Biochemist: The antibody covers a patch of strands and loops on a Bacillaceae spore coat protein, where aromatic side chains mingle with acidic ones.

The target: MSKDMMESLVNKVIKINRGGPESGSGVLIGVKDDYLVLYSQNDGVVYFKNQHIKSLTESSNGKNNNGQNYSLDQLSTLDYVAPDTFEELLEDLRYQWVTINRGGPEKVEGVLHDSNGEFVALFRNEELLRLSMYHIRSISYGVSIEEEENEEEDSY

The starting Fv, numbered sequentially along each chain: VH: QVQLQQPGADLVRPGVSVKLSCKASGYTLLNSVINWVKQRPGQGLEWIGMIDLYTGRARLSQKFKDKATLTVDKSSSTAYMQLSSPTSEDSAVYYCARLDLDTLLLEYWGQGTLVTVSA VL: DIVLTQSPASLTVSLGQRATISCRASKSGRNKYYQSLEWYQQKPGQPPKLLIYRVSNLQSGIPARFSGSGSRTDFTLTINPVEADDVATYYCQQMEGETVTFGGGTKLEIK

Computed backbone of the complex, before any changes:
């Protein structure tokens, strides 16, 4: 899929893949050289490698799966990293708690210790887990829209 | 038990580089990211940088990138910080502290090395 | 880069009273589910000692009269009641990625 076509979908609700643990739904907020950036209320900001994207679906009504629609002003409150490449993204996430391959049995979590073109290393529970770069489909690190809570009503 | 051993003092002549050591024990190299912190007399804590003893990767704060060099000797589990071209401004206590990769906390600190730069 | 601003720079309280120390971050941390804000106590000639981690969690071995609170950019360390052993300088600290930042410190004294 061309970068120009994907960029035309920025700020629109899309579905990545058709179903299963490899799929994701949300607002497309970024198109980079080899990955896409999605946002949804349920998942937050999630980065999907282009290599493992099988399909993109645009909704005709502009709403996410839950019928929600986010304004550009709300999306602008997100403070997330989005360098040009996935390898640079992993460098920016060093020593962050990350979730890799969310949504299924291949999900792993831990502190991003190291990465290169062959693997990503996560540290958790005194173990260093090396994940093959080819098998990494997505990564996230807990970014979401800051919701302003209403102040408490006067106490009664 | 986690311990970080630092020499108590080091007297340094101006312009002569000094290399401070921080010997780690009680944990593995895999969970050994050593942070360096400067504190001048009566002043606050300044973060210098960190080095991962397993990978050898170092990151320095902007203020110290031309003053400090971080290295590691994996065989002795020792982190080093070299101060280049010391001046009186470099007279301080220098702490090392271990970042725990399970918690991302600086829980364990060395006792600090007092560096005195004198004429 | 995040700047942590502590206030006040020094604080004098009576034994048994409440001490309140503020720490303000120049911007909110990126990870809303994993807020990094630590509090340390430092006595003269000693390294810093961890008191509170991730905003409000009491470190093992620290008395319950220490507590932390706050969110986003505004954080507070509370000592209640203040005891003689609490005479020290207190620092807030935050970690974002590979960067560690300390506040300027608050010196606590007993009158």

Structural biologist: All structures and binding changes here are computed, with no measurement to confirm them.

Biochemist: Heavy L101 rests against target Y95, H113 and F123. Does heavy L101->E favour binding or disfavour it?

Structural biologist: Disfavours it, by prediction. Glutamate keeps target Y95 and F123 and hydrogen-bonds to H113, but burying a charge among rings probably costs more than that bond repays.

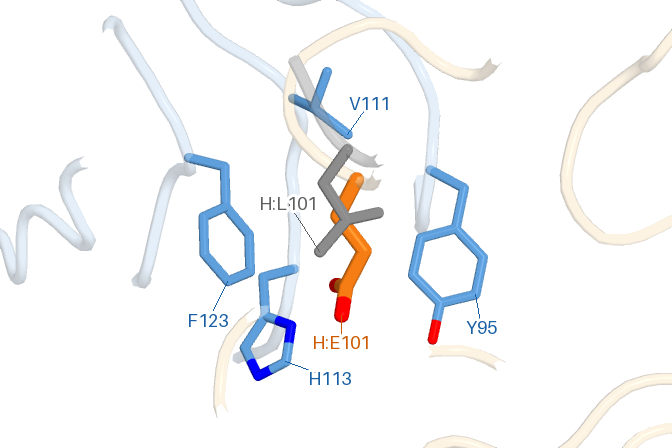
Heavy L101->E beside target Y95, H113 and F123, with the old side chain gray, the new orange and the target blue. Each close-up shows one of several predicted models, with close polar atoms joined by dashes; only those that persist from model to model count as bonds in the text.

Biochemist: Heavy L30 touches target L128, and light K32 bonds backbone to backbone with target G142. Do heavy L30->I and light K32->T leave affinity intact?

Structural biologist: Yes, predicted affinity is about the same, so the incumbent stays. Isoleucine adds target F123 while threonine loses the backbone bond; the effects may cancel or both be small.

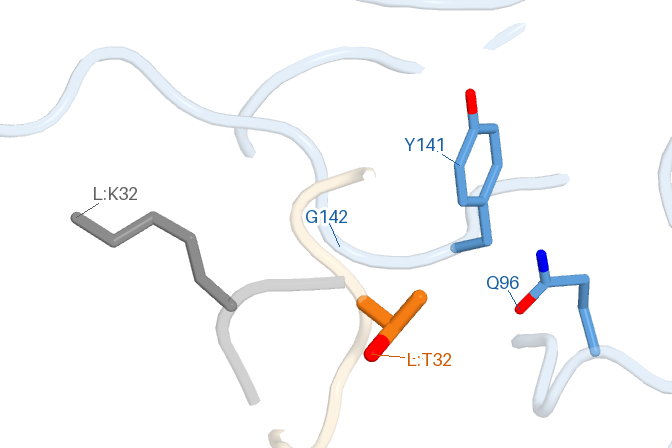
Light K32->T near target Y141 and G142.

Biochemist: Heavy D52 hydrogen-bonds to target Y95 and H113; light E98 salt-bridges target R94. How would you classify heavy D52->S with light E98->Q?

Structural biologist: Affinity-enhancing in the model, and both carry forward. Serine only grazes target Y95, while glutamine lies against R94 and Y95 and hydrogen-bonds to E91. Shedding two negative charges may suit this acidic target, though neither mutation can be credited alone.

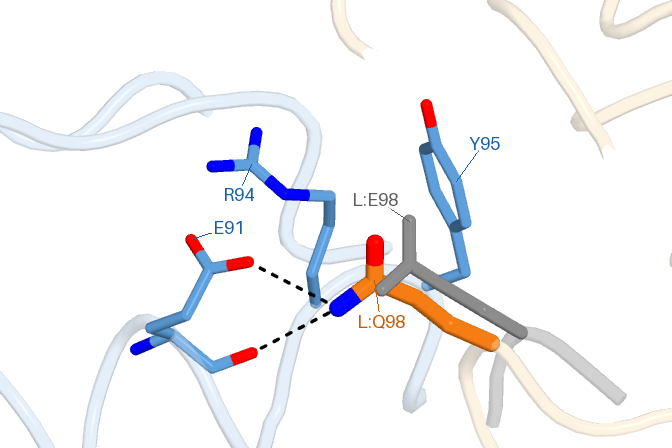
Light E98->Q beside target E91, R94 and Y95.

Biochemist: Heavy T28 has no lasting contact. Is heavy T28->S an upgrade or a downgrade?

Structural biologist: A predicted upgrade, giving a new incumbent. Serine merely brushes target E126, but heavy N31 and D102 gain hydrogen bonds to that loop, so the benefit may be indirect.

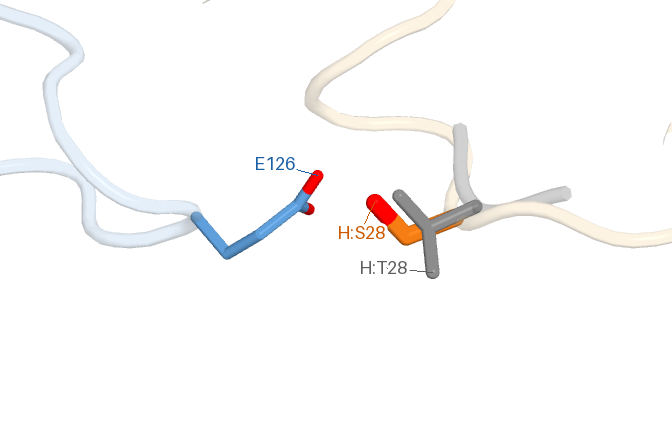
Heavy T28->S near target E126.

Biochemist: Heavy Y54 meets target H113 and R130; light Y33 meets target W97, T99, Y141 and G142. Would you anticipate weaker binding from heavy Y54->G with light Y33->H?

Structural biologist: Yes, weaker binding is expected. Glycine holds nothing, and histidine keeps only target W97. Each tyrosine supplies packing and a hydrogen bond, so either loss could matter.

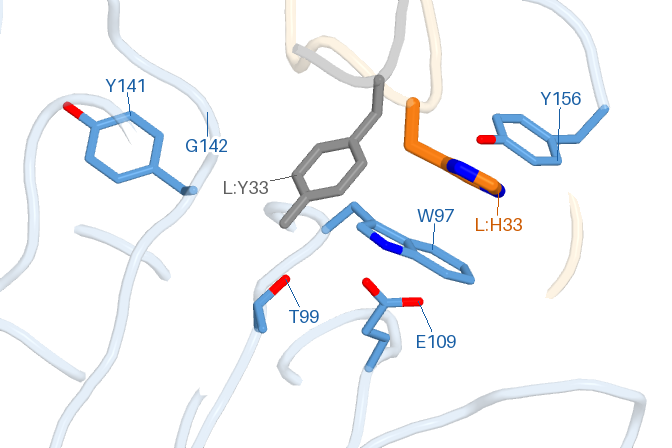
Light Y33->H with target W97, T99, Y141 and G142.

Biochemist: Heavy L101 sits among its three rings, and light Y34 skims target Q96 and W97. Could heavy L101->I with light Y34->D cost some grip?

Structural biologist: Yes, the modelled grip loosens greatly. Isoleucine adds target V111, while aspartate finds no partner. Altered branching or extra negative charge could be responsible.

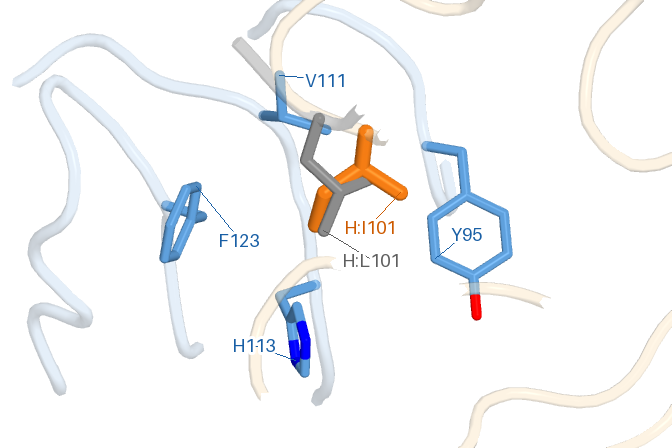
Heavy L101->I among target Y95, V111, H113 and F123.

Biochemist: Light R30 only grazes target E146. Does light R30->Q favour binding or disfavour it?

Structural biologist: Strongly disfavours it, computationally. Glutamine brushes target D79 and Y141, the antibody shifts, and light S28 and K32 lose their bonds to target E146 and G142. Arginine's charge may help position this loop.

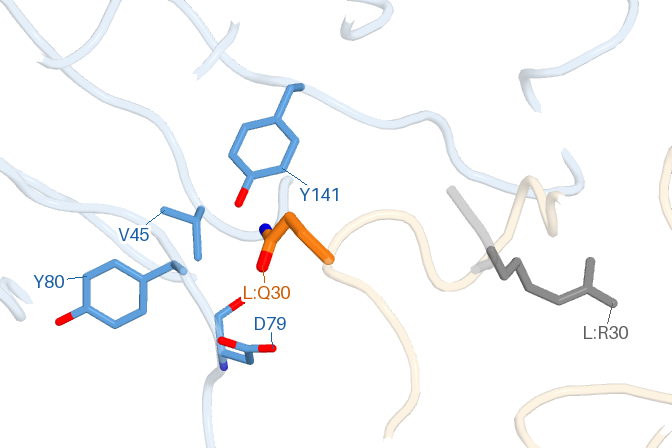
Light R30->Q near target D79 and Y141.

Biochemist: Heavy L30 touches target L128 and bonds through its backbone to H113; heavy T55 touches target D114. Does affinity survive heavy L30->I with heavy T55->I?

Structural biologist: No, predicted affinity drops sharply, although heavy I30 adds target F123 and heavy I55 adds target H113. Since heavy L30->I also appears in a neutral trial, I suspect the greasy heavy I55 beside target D114, but it isn't isolated.

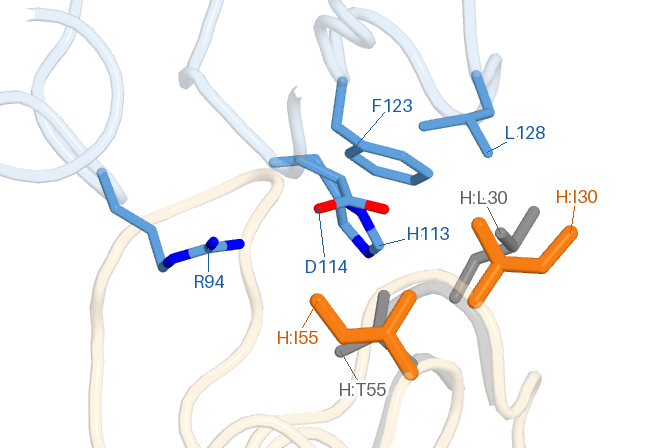
Heavy L30->I and T55->I with target H113, D114, F123 and L128.

Biochemist: Light K32 holds target G142, and light G97 skims target R94, Y95 and Q96. Is light K32->Y with light G97->W enhancing, reducing or neutral?

Structural biologist: Strongly affinity-reducing, as modelled. Tyrosine loses the backbone bond, while tryptophan spreads across target V81, D92, L93, Q96 and Y141. Light Q98 leaves target Y95, so the bulk may displace existing contacts; losing a positive charge might also hurt.

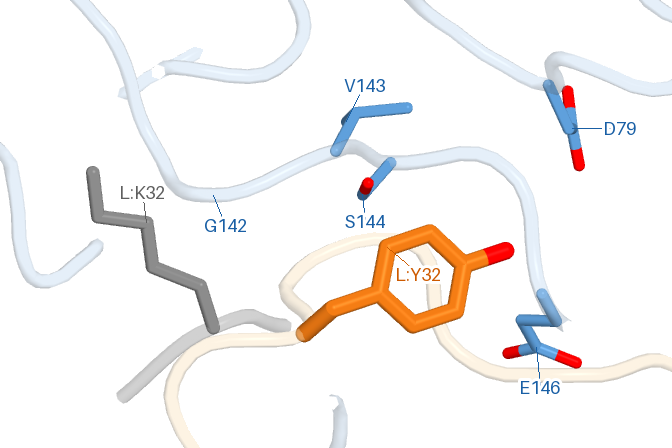
Light K32->Y near target D79, G142 and E146.

Biochemist: Light Y34 and G97 both lightly touch target Q96. Is light Y34->F with light G97->V an upgrade or a downgrade?

Structural biologist: A computed downgrade. Phenylalanine makes no stable contact, and valine presses on target Q96 and Y141. The antibody moves, taking heavy L101 off target Y95, perhaps because the glycine site has little spare room.

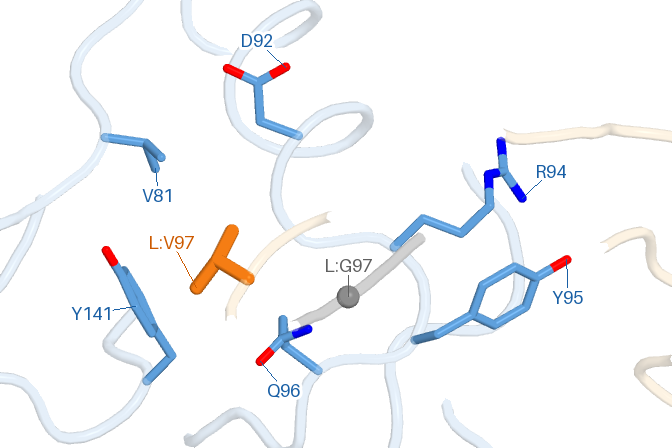
Light G97->V beside target Y95, Q96 and Y141.

Biochemist: Back to light R30, at the edge of target E146. Would you expect light R30->H to bind less well?

Structural biologist: Yes, far weaker binding is expected. Histidine settles against target D79 and Y141, but the antibody shifts and the same light-chain bonds vanish as with glutamine. Both replacements are shorter and largely uncharged, suggesting that reach or charge matters.

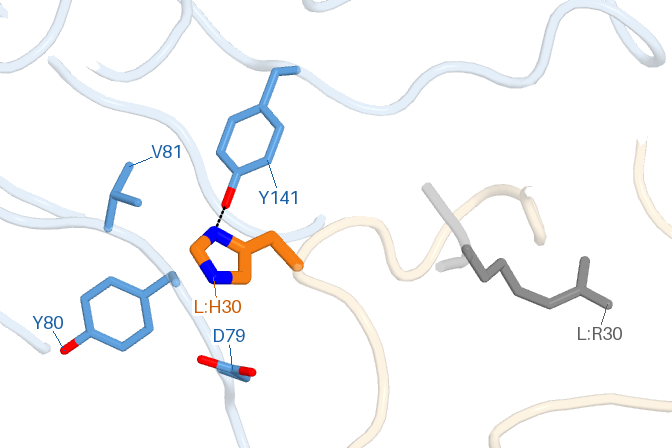
Light R30->H near target D79 and Y141.

Biochemist: Heavy N31 and D102 both touch target F123 and hydrogen-bond to the loop carrying E126. Could heavy N31->F with heavy D102->L loosen the grip?

Structural biologist: Yes, the predicted grip loosens. Phenylalanine lies against target F123 and leucine against E126, but neither side chain can hydrogen-bond, which this polar loop probably requires.

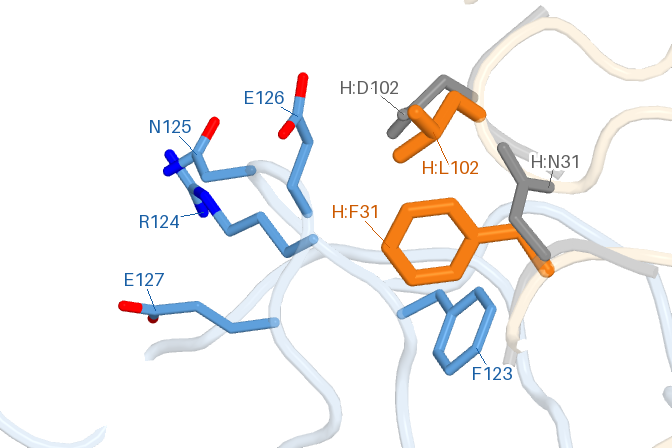
Heavy N31->F and D102->L with target F123, N125 and E126.

Biochemist: Heavy S52 grazes target Y95 and H113; light Y33 spans target W97, T99, Y141 and G142. Which way does heavy S52->D with light Y33->K move binding?

Structural biologist: The prediction disfavours the pair. Aspartate regains its hydrogen bonds, but lysine only brushes target N42 and G142. Lost aromatic packing, the restored acid, or both could explain it.

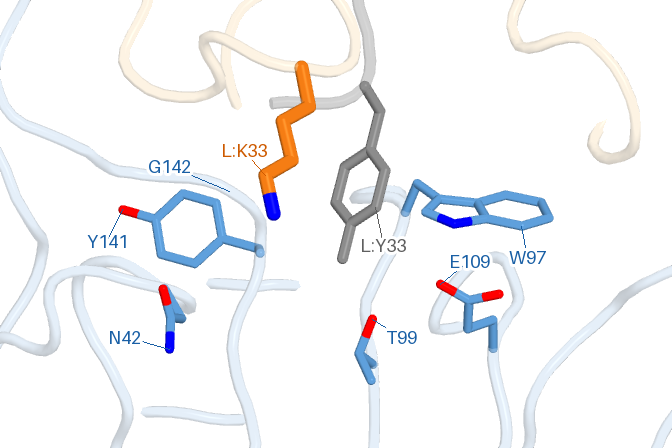
Light Y33->K with target N42, W97, Y141 and G142.

Biochemist: Heavy L101 again, against target Y95, H113 and F123. Does heavy L101->F preserve affinity?

Structural biologist: No, computed affinity falls. Phenylalanine keeps those contacts and adds target V111, while heavy N31 loses its bond to target E126. The local contacts don't explain the drop; leucine's shape may simply fit better.

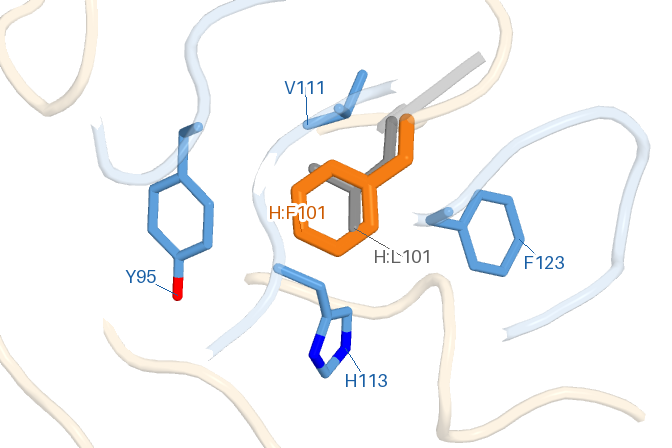
Heavy L101->F among target Y95, V111, H113 and F123.

Biochemist: Heavy S28 brushes target E126, and heavy N31 hydrogen-bonds to it. How do you classify heavy S28->K with heavy N31->I?

Structural biologist: Markedly affinity-reducing, by prediction. Lysine hardly engages target E126, and isoleucine keeps F123 but forfeits the hydrogen bond. Heavy L30 also loses its contacts, suggesting a disturbed loop.

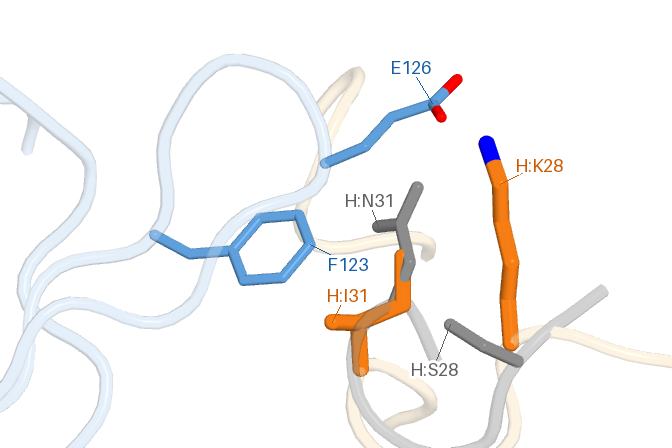
Heavy S28->K and N31->I near target F123 and E126.

Biochemist: Which design comes out best overall?

Structural biologist: The one carrying heavy T28->S, heavy D52->S and light E98->Q. It is predicted to bind far better than the start, with a confidently modelled interface.

Its sequence: VH: QVQLQQPGADLVRPGVSVKLSCKASGYSLLNSVINWVKQRPGQGLEWIGMISLYTGRARLSQKFKDKATLTVDKSSSTAYMQLSSPTSEDSAVYYCARLDLDTLLLEYWGQGTLVTVSA VL: DIVLTQSPASLTVSLGQRATISCRASKSGRNKYYQSLEWYQQKPGQPPKLLIYRVSNLQSGIPARFSGSGSRTDFTLTINPVEADDVATYYCQQMEGQTVTFGGGTKLEIK

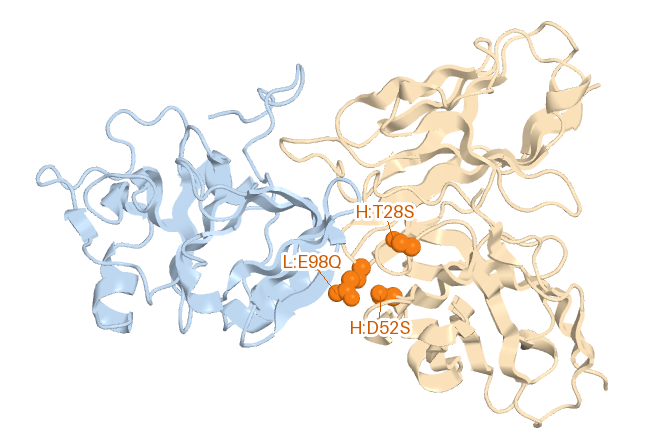
The final complex, with the target pale blue, the binder pale orange and the mutated side chains as orange spheres.

Biochemist: So what does this target want from a binder?

Structural biologist: The predictions favour leucine at heavy 101 against target Y95, H113 and F123, with hydrogen-bonding heavy N31 and D102 along the target's N125 and E126 loop. They favour tyrosines at heavy 54 and light 33, arginine at light 30 despite its faint contact, serines at heavy 28 and 52, glycine at light 97 and neutral glutamine at light 98. Only heavy 28, heavy 101 and light 30 are tested singly, so the rest is less certain.

They discourage burying charge in the aromatic patch, adding acids, swapping polar contacts for greasy ones and crowding light 97. Touching more of this target often accompanies weaker predicted binding when existing contacts are lost.